# Antibody Fv design against monooxygenase YcnE

The target was monooxygenase YcnE from Saezia sanguinis.

Target sequence: MTNQIIIVAALSVKPECKQEVLQFLKGLIEKSREETGNIQYNLHQSTTDANKLTFIEIWESQKAVDTHGQTPHFKAFEAFIKDKVDALSIELMQKII

Starting Fv, numbered sequentially along each chain: VH: QVQLVQSGAEVKKPGASVKVSCKASGYSFLFYPISWVRQAPGQGLEWMGVIDSISNTNYAQKLQGRVTMTTDTSTSTAYMELRSLRSDDTAVYYCARVKFLYFDVWGQGTTVTVSS VL: DIQMTQSPSSLSASVGDRVTITCRASEDIDDDLSWYQQKPGKAPKLLIYAADTLQTGVPSRFSGSGSGTDFTLTISSLQPEDFATYYCQQQKGDTTFGQGTKLEIK

Here is the predicted structure of the unmutated complex.
Amino acid sequence: MTNQIIIVAALSVKPECKQEVLQFLKGLIEKSREETGNIQYNLHQSTTDANKLTFIEIWESQKAVDTHGQTPHFKAFEAFIKDKVDALSIELMQKII
Amino acid sequence: QVQLVQSGAEVKKPGASVKVSCKASGYSFLFYPISWVRQAPGQGLEWMGVIDSISNTNYAQKLQGRVTMTTDTSTSTAYMELRSLRSDDTAVYYCARVKFLYFDVWGQGTTVTVSS
Amino acid sequence: DIQMTQSPSSLSASVGDRVTITCRASEDIDDDLSWYQQKPGKAPKLLIYAADTLQTGVPSRFSGSGSGTDFTLTISSLQPEDFATYYCQQQKGDTTFGQGTKLEIK
């Protein structure tokens, strides 16, 4: 339990970019779920702001997260998303209770 | 290879400001906060504060009001600005990547000299 | 703030010696303690995190122990490159460092 890492990543997508972002993110999700240390990789839409999309991810370890950040599909996401969002945040967490 | 590269040495007069940059490479800048630590000549390490990828900051209480930390995610760069400089702000300023509760990668340091 | 007190402040030792450096926290910090090595003119280098976990690439002659308030860094057989200043660091609260322990060649 204490070894697992939860990632909450929030994107405020520019409305004119939302369709192309969703299409790109389908590929990112598919490849990320194939990574050995991935337990969960799910995308959610805010119920109050349709342009706010949030990943909730579960990884087996910090090492799995570090490996994910170096994959071609994550690097492609970083390059792709730069001009498609008004804001991007990523927070790594561990369950304490 | 994970690396933090800092801007060059600065000489400042009392009352001025200094802004030090810290460029990250070899990892996803978005995943980990950057902390700033300084070291006066012949002294130990002093924590200054931390900034995460969404610009939440926590500053050492001693420096509240004089320090501002920012990031530019498009260039993977963190910045630390210290205002109203005094002679006892003369130090080497380090940035460090925060991984959980420890500093696993450090920049090379930026010497700031404050003299009249 | 949580105060970190290192002992000794300085230490002279010979190559091959076993060296022990201690760090005491002013309150319980669980195992949220790290050790750093700093050579003159260089940035600190992480050696040990979570009190006893060796950072990748750090020689096995370094080890850490302790929990709560009392922590120890041990170098089992001192090498010439180990002469440096060592710092402990806690992050259960806002980060604080010990005052440092300078390890010199005898």

All structures were computed, and every outcome came from comparing predicted interfaces rather than from measurement.

## The heavy-chain loops

The first step, heavy-chain Lys99Glu, was predicted to destabilize the complex. In the parent sequence, this CDR-H3 lysine lay against target Gln62 and formed a salt bridge with target Asp66. The glutamate variant could not be placed reliably on the target. Reversing the charge probably turned the attraction to Asp66 into repulsion.

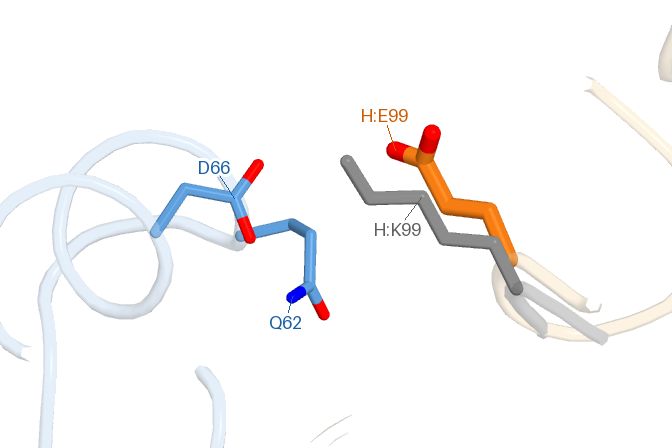
Heavy-chain Lys99Glu beside target Gln62 and Asp66, with the old side chain in gray, the new one in orange and target residues in blue. Throughout, dashed lines are the polar contacts of just the one model drawn; the text goes by what most predictions agree on, which may be fewer bonds.

Heavy-chain Ile54Val, in CDR-H2, left the modelled interaction about as strong as before. Isoleucine had rested on target Ser89, and valine touched both Ser89 and Leu88, while the backbone of heavy-chain Gly26 lost its hydrogen bond to target Gln70. Isoleucine's extra carbon apparently contributed little, and the parent sequence stayed as it was.

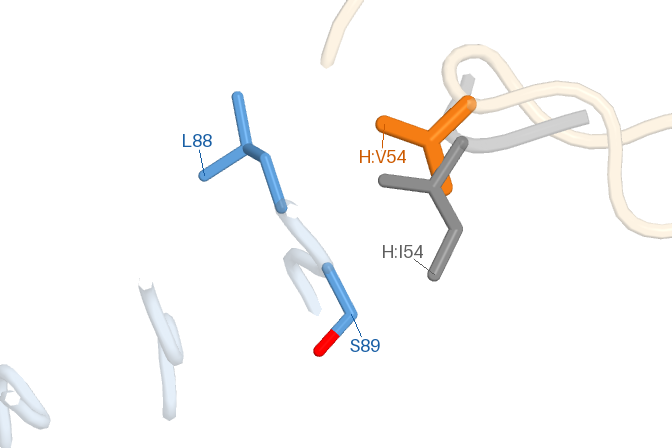
Heavy-chain Ile54Val near target Leu88 and Ser89, with the old binder superimposed on the new pose.

Heavy-chain Phe31Trp underperformed in silico. The CDR-H1 phenylalanine sat in a largely nonpolar patch of the target, formed by helical Val65, Gly69 and Phe74 and by strand residues Ile90 and Leu92. Tryptophan gave no dependable model of the complex. Although it is also aromatic, its double ring may have been too large for that space.

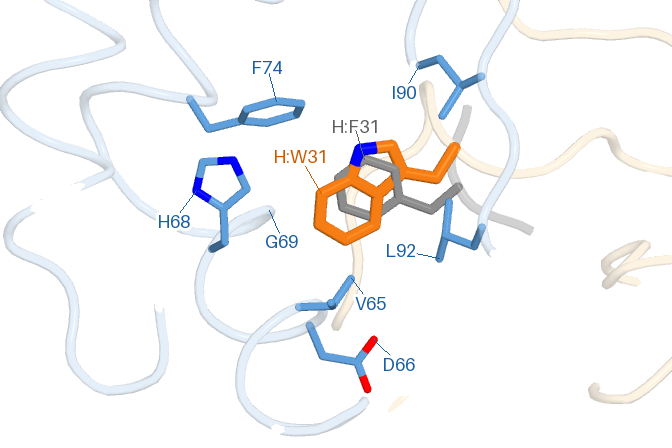
Heavy-chain Phe31Trp among target Val65, Asp66, His68, Gly69, Phe74, Ile90 and Leu92.

Combining heavy-chain Phe31Gly with Phe100Leu produced a predicted loss, and the binding mode became uncertain. Glycine removed the ring from the nonpolar patch, while leucine replaced a CDR-H3 ring that had lain against target Ile5, Gln62 and Gln94. Both mutations reduced the surface available for packing, but this step could not separate their effects.

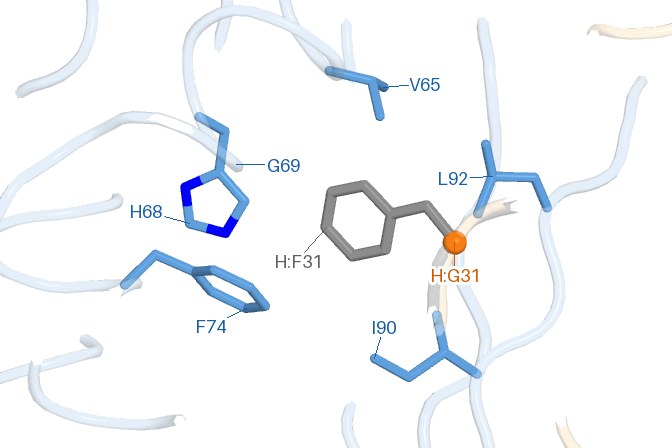
Heavy-chain Phe31Gly with target Val65, His68, Gly69, Phe74, Ile90 and Leu92, the variant overlaid on the earlier design's pose.

## CDR-L3 and the contacts along the target's strand

Light-chain Lys92Tyr made no appreciable difference by the score. Neither lysine nor tyrosine at this CDR-L3 position kept up a contact with the target, which probably explains why so large a chemical change mattered so little. Heavy-chain Phe100 picked up a contact with target Leu92, but the mutation was not kept.

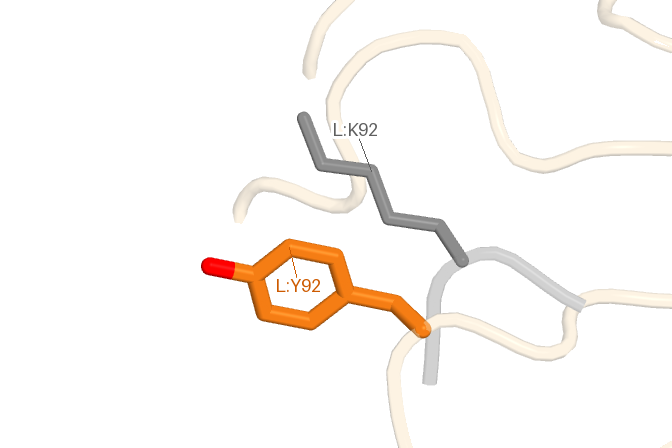
Light-chain Lys92Tyr, with no target residue near enough to be shown.

The modelled interaction got weaker with heavy-chain Tyr32Phe and Ile54Glu together. Tyr32, in CDR-H1, had hydrogen-bonded to target Gln62 and Asp66 while leaning on Leu92, and phenylalanine lacks the hydroxyl for such bonds. Glutamate put a charge where isoleucine had met target Ser89. No clear pose emerged, and either mutation could have been responsible.

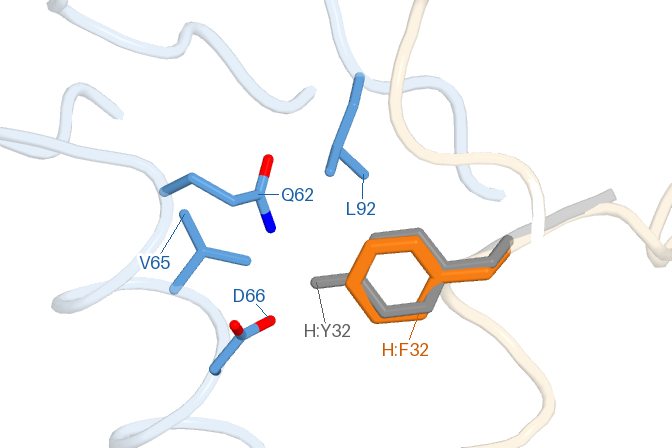
Heavy-chain Tyr32Phe near target Gln62, Val65, Asp66 and Leu92.

Heavy-chain Ile54Ala was predicted to stabilize the complex, and this variant became the parent sequence. Alanine rested on target Ser89 just as isoleucine had, so the contacts alone did not explain the gain. A short, unbranched side chain may settle against the strand more easily than isoleucine or valine.

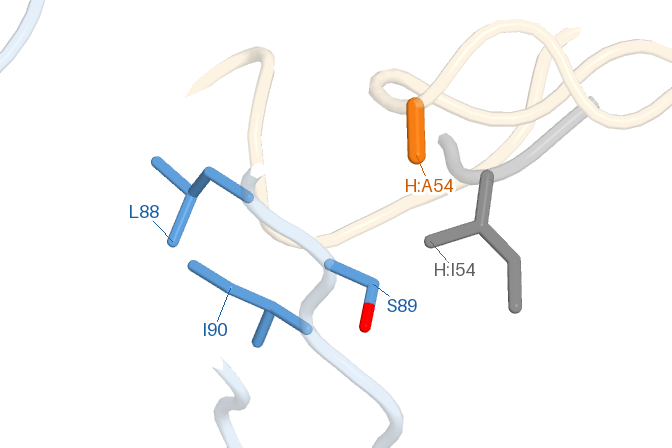
Heavy-chain Ile54Ala next to target Leu88, Ser89 and Ile90.

Heavy-chain Ala54Ser performed on a par with the new parent sequence in silico. Serine kept the contact with target Ser89 and added a hydrogen bond to the backbone of target Leu88, and the model also showed heavy-chain Phe31 against target Leu92. The new bond may only have repaid the cost of taking a hydroxyl out of water. Small size seemed to matter more than polarity here, and alanine was retained.

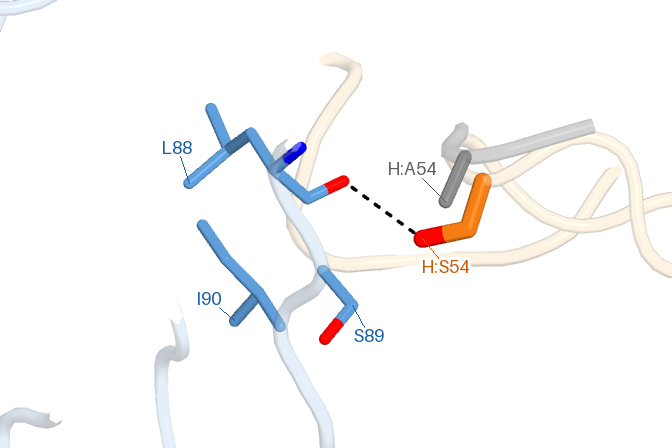
Heavy-chain Ala54Ser alongside target Leu88, Ser89 and Ile90.

## CDR-H1 and CDR-H3 along the target's helices

Heavy-chain Ser28Thr brought a large predicted gain and was carried forward. The CDR-H1 serine had hydrogen-bonded to target Glu78. Threonine instead bonded to target Gln70 and the backbone of Gly69, and it nestled against Gly69 and Phe74. Heavy-chain Phe31 again met target Leu92.

Threonine keeps serine's hydroxyl and adds a methyl group. That methyl plausibly supplied packing while orienting the hydroxyl toward its new partners. Because glycine has no side chain, target Gly69 leaves the helix backbone open to this kind of close approach.

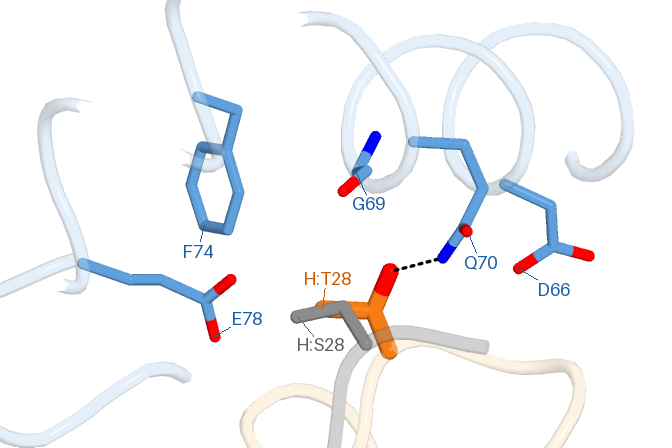
Heavy-chain Ser28Thr with target Asp66, Gly69, Gln70, Phe74 and Glu78.

Heavy-chain Tyr32Ser was far inferior by the score. Tyrosine had joined hydrogen bonds to target Gln62 and Asp66 with packing on Leu92, whereas the serine variant had no trustworthy pose. Serine also carries a hydroxyl, but it is probably too short to reach those partners and has no ring to cover the leucine.

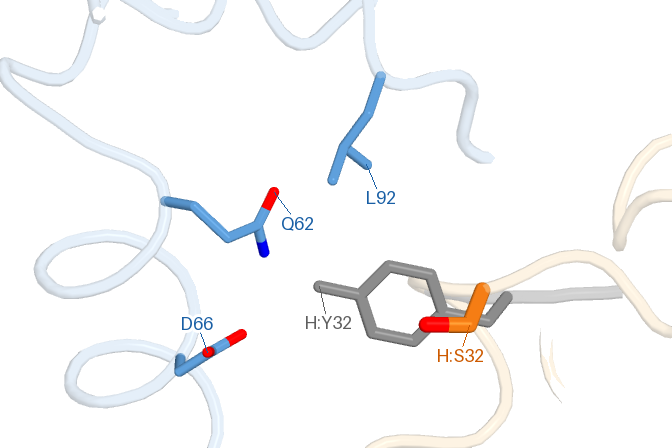
Heavy-chain Tyr32Ser facing target Gln62, Asp66 and Leu92.

With heavy-chain Phe100Leu and Tyr102Asn, both in CDR-H3, the modelled interaction got stronger, and both mutations entered the parent sequence. Leucine only grazed target Ile5, Gln62 and Gln94, where phenylalanine had packed, and position 102 had no lasting target contact before or after. Heavy-chain Tyr32, meanwhile, gained packing against target Gln62.

A less bulky loop may have let Tyr32 seat more closely, although neither mutation could be credited alone. Since leucine at position 100 was tolerated here, the earlier loss with Phe31Gly and Phe100Leu more likely came from the glycine.

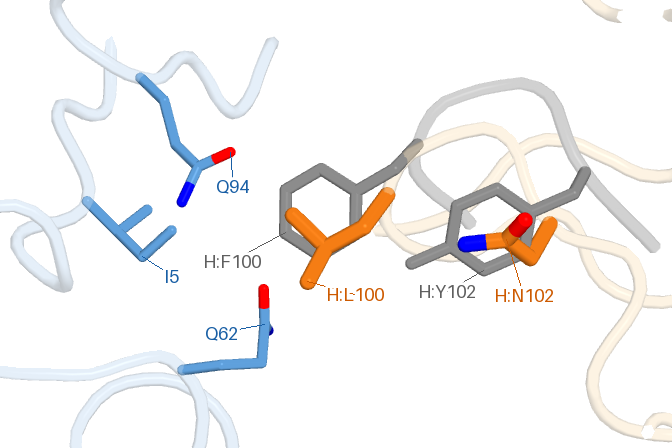
Heavy-chain Phe100Leu and Tyr102Asn, shown with target Ile5, Gln62 and Gln94.

Heavy-chain Tyr27Ile paired with Tyr32Arg was predicted to destabilize the complex severely, and the model settled on no convincing arrangement. Tyr27 had only brushed target Gln70, whereas Tyr32 had been engaged with target Gln62, Asp66 and Leu92. Arginine could in principle pair with Asp66, but a flexible, charged side chain may be a poor substitute for a rigid ring. An effect of Ile27 on the shape of the loop could not be excluded.

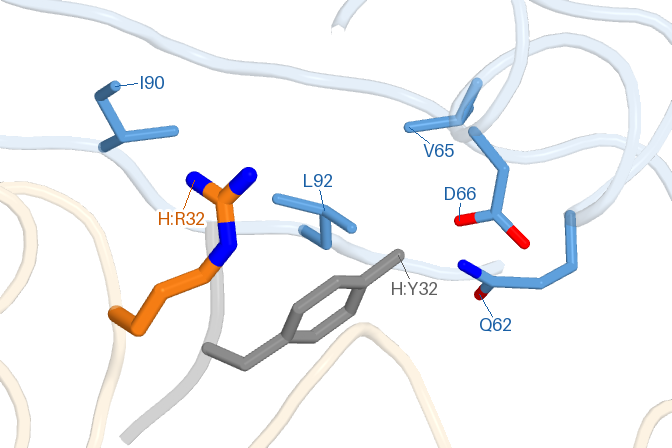
Heavy-chain Tyr32Arg amid target Gln62, Val65, Asp66, Ile90 and Leu92.

## The nonpolar patch and its polar border

A large predicted loss followed heavy-chain Phe31Leu and Ser53Gly. Leucine still touched target Phe74 and Ile90 but no longer reached Val65, Gly69 or Leu92. In CDR-H2, Ser53 had made only slight contact with target Leu88, whereas Gly53 and its neighbor Ala54 formed backbone-to-backbone hydrogen bonds with target Ile90. Heavy-chain Asn56 bonded to target Glu91, but heavy-chain Asp52 also came close to that like charge.

In CDR-H1, Thr28 lost its packing on target Gly69 and its bond to Gln70, and Leu30 lost contact with target Glu78. The binder appeared to have shifted toward the strand, gaining bonds that did not make up for its looser hold on the helices. Each mutation's share in this remained unknown.

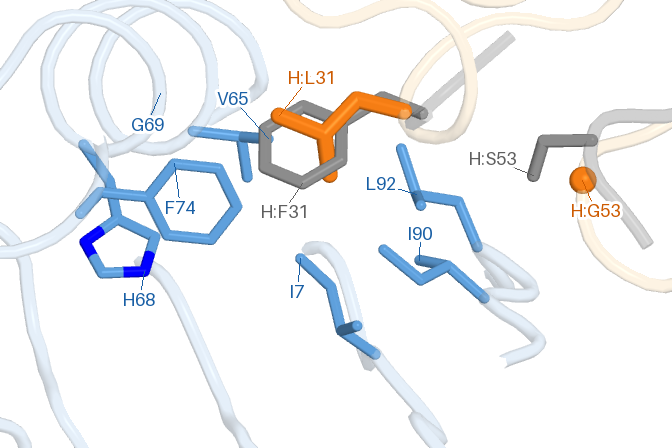
Heavy-chain Phe31Leu and Ser53Gly with target Ile7, Val65, His68, Gly69, Phe74, Ile90 and Leu92.

Heavy-chain Phe31Thr underperformed badly in silico and yielded no well-defined complex. A short, partly polar side chain presumably could not span the patch from target Val65 and Phe74 across to Ile90 and Leu92. Taken with the tryptophan, glycine and leucine variants, this suggested a site closely matched to phenylalanine's size and shape.

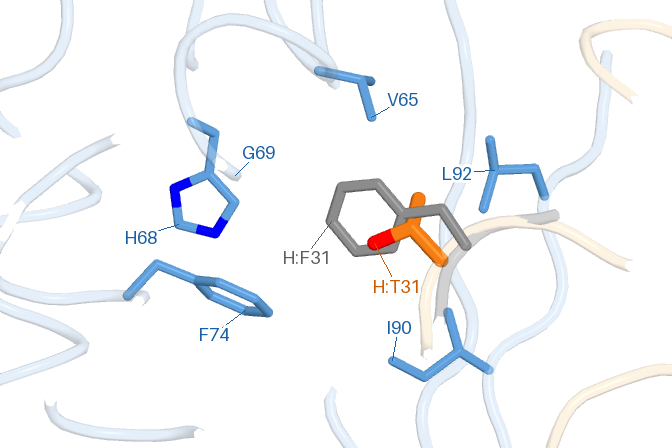
Heavy-chain Phe31Thr surrounded by target Val65, His68, Gly69, Phe74, Ile90 and Leu92.

The modelled interaction became much weaker with heavy-chain Leu30Gly. Leucine had lain against target Glu78, Leu88 and Ile90, extending the packing beside heavy-chain Phe31, and without it the pose was unresolved. Glycine likely left that surface uncovered and may also have made CDR-H1 more flexible.

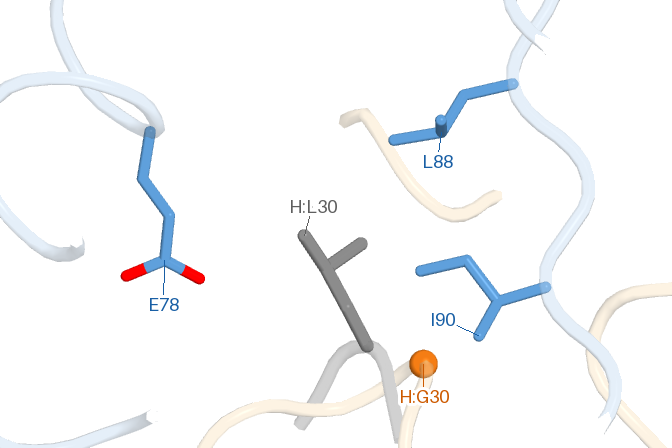
Heavy-chain Leu30Gly opposite target Glu78, Leu88 and Ile90.

Heavy-chain Tyr32Ser, now made in the parent sequence carrying Leu100 and Asn102, was again far inferior by the score. This time a pose was obtained, and serine held none of tyrosine's contacts with target Gln62, Asp66 or Leu92. Heavy-chain Phe31 gained a contact with target His68, and heavy-chain Ser53 bonded to the backbone of target Ile90, while heavy-chain Asp52 approached the similarly charged target Glu91. These rearrangements evidently could not replace the tyrosine.

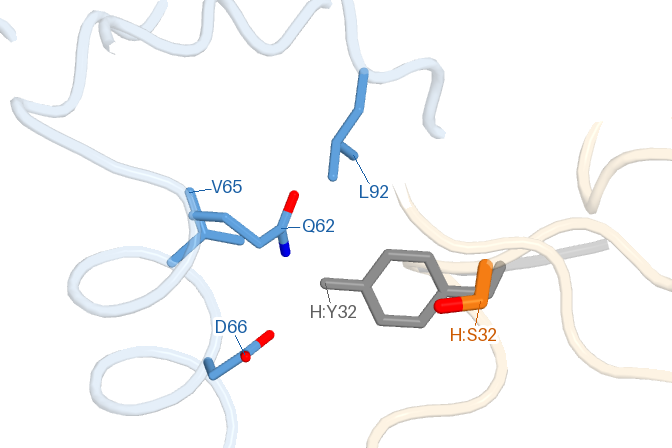
Heavy-chain Tyr32Ser near target Gln62, Val65, Asp66 and Leu92.

Heavy-chain Thr28Ser together with Lys99Leu gave a large predicted loss. Serine still touched target Gly69 but returned to bonding with Glu78, giving up the packing on Phe74 and the bonds to Gln70 and the Gly69 backbone. Leucine stayed against target Gln62 but could form no salt bridge with Asp66, and heavy-chain Tyr32 lost its packing on Gln62.

New contacts from heavy-chain Phe31 to target His68, and from heavy-chain Leu100 to target Leu92 and Gln94, did not compensate. The earlier single mutation at position 28 suggested that the reversion was costly, while the separate effect of Lys99Leu remained unknown.

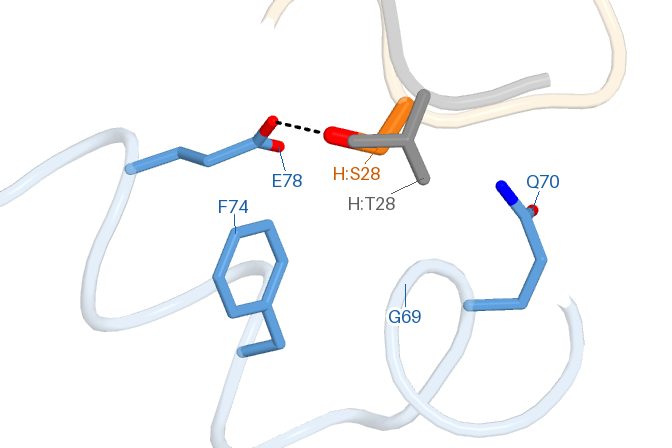
Heavy-chain Thr28Ser beside target Gly69, Gln70, Phe74 and Glu78.

## The assembled interface

The best design carried heavy-chain Ser28Thr, Ile54Ala, Phe100Leu and Tyr102Asn. It far outperformed the starting design in silico, and its interface was predicted with confidence.

Final sequence: VH: QVQLVQSGAEVKKPGASVKVSCKASGYTFLFYPISWVRQAPGQGLEWMGVIDSASNTNYAQKLQGRVTMTTDTSTSTAYMELRSLRSDDTAVYYCARVKLLNFDVWGQGTTVTVSS VL: DIQMTQSPSSLSASVGDRVTITCRASEDIDDDLSWYQQKPGKAPKLLIYAADTLQTGVPSRFSGSGSGTDFTLTISSLQPEDFATYYCQQQKGDTTFGQGTKLEIK

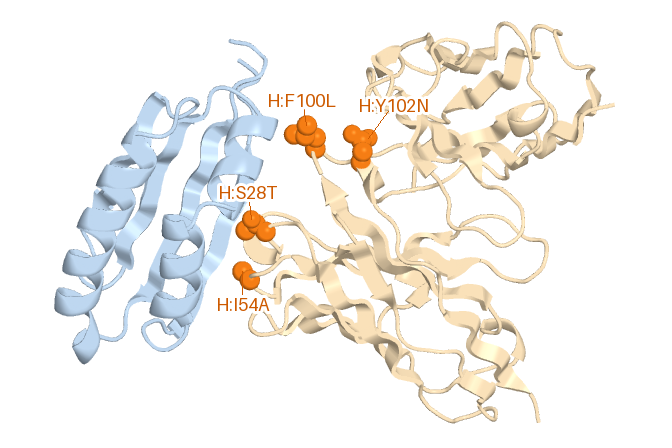
The whole final complex, with the target in pale blue, the binder in pale orange and the side chains that differ from the start as orange spheres.

The predictions favored an interface carried mainly by heavy-chain CDR-H1. At its center were phenylalanine at position 31, filling the patch of target Val65, Gly69, Phe74, Ile90 and Leu92, and leucine at 30, covering target Leu88 and Ile90. The polar border was best served by side chains that both packed and bonded: threonine at 28 for target Gly69 and Gln70, and tyrosine at 32 and lysine at 99 for target Gln62 and Asp66. A small residue, alanine or serine, suited heavy-chain position 54 against target Ser89, and the slimmer heavy-chain Leu100 and Asn102 were favored as a pair.

The predictions argued against enlarging or shrinking heavy-chain Phe31, removing the side chain of heavy-chain Leu30, replacing heavy-chain Tyr32, or placing a negative charge opposite target Asp66. They also gave no reason to pursue extra hydrogen bonds along the target's strand at the expense of the CDR-H1 contacts.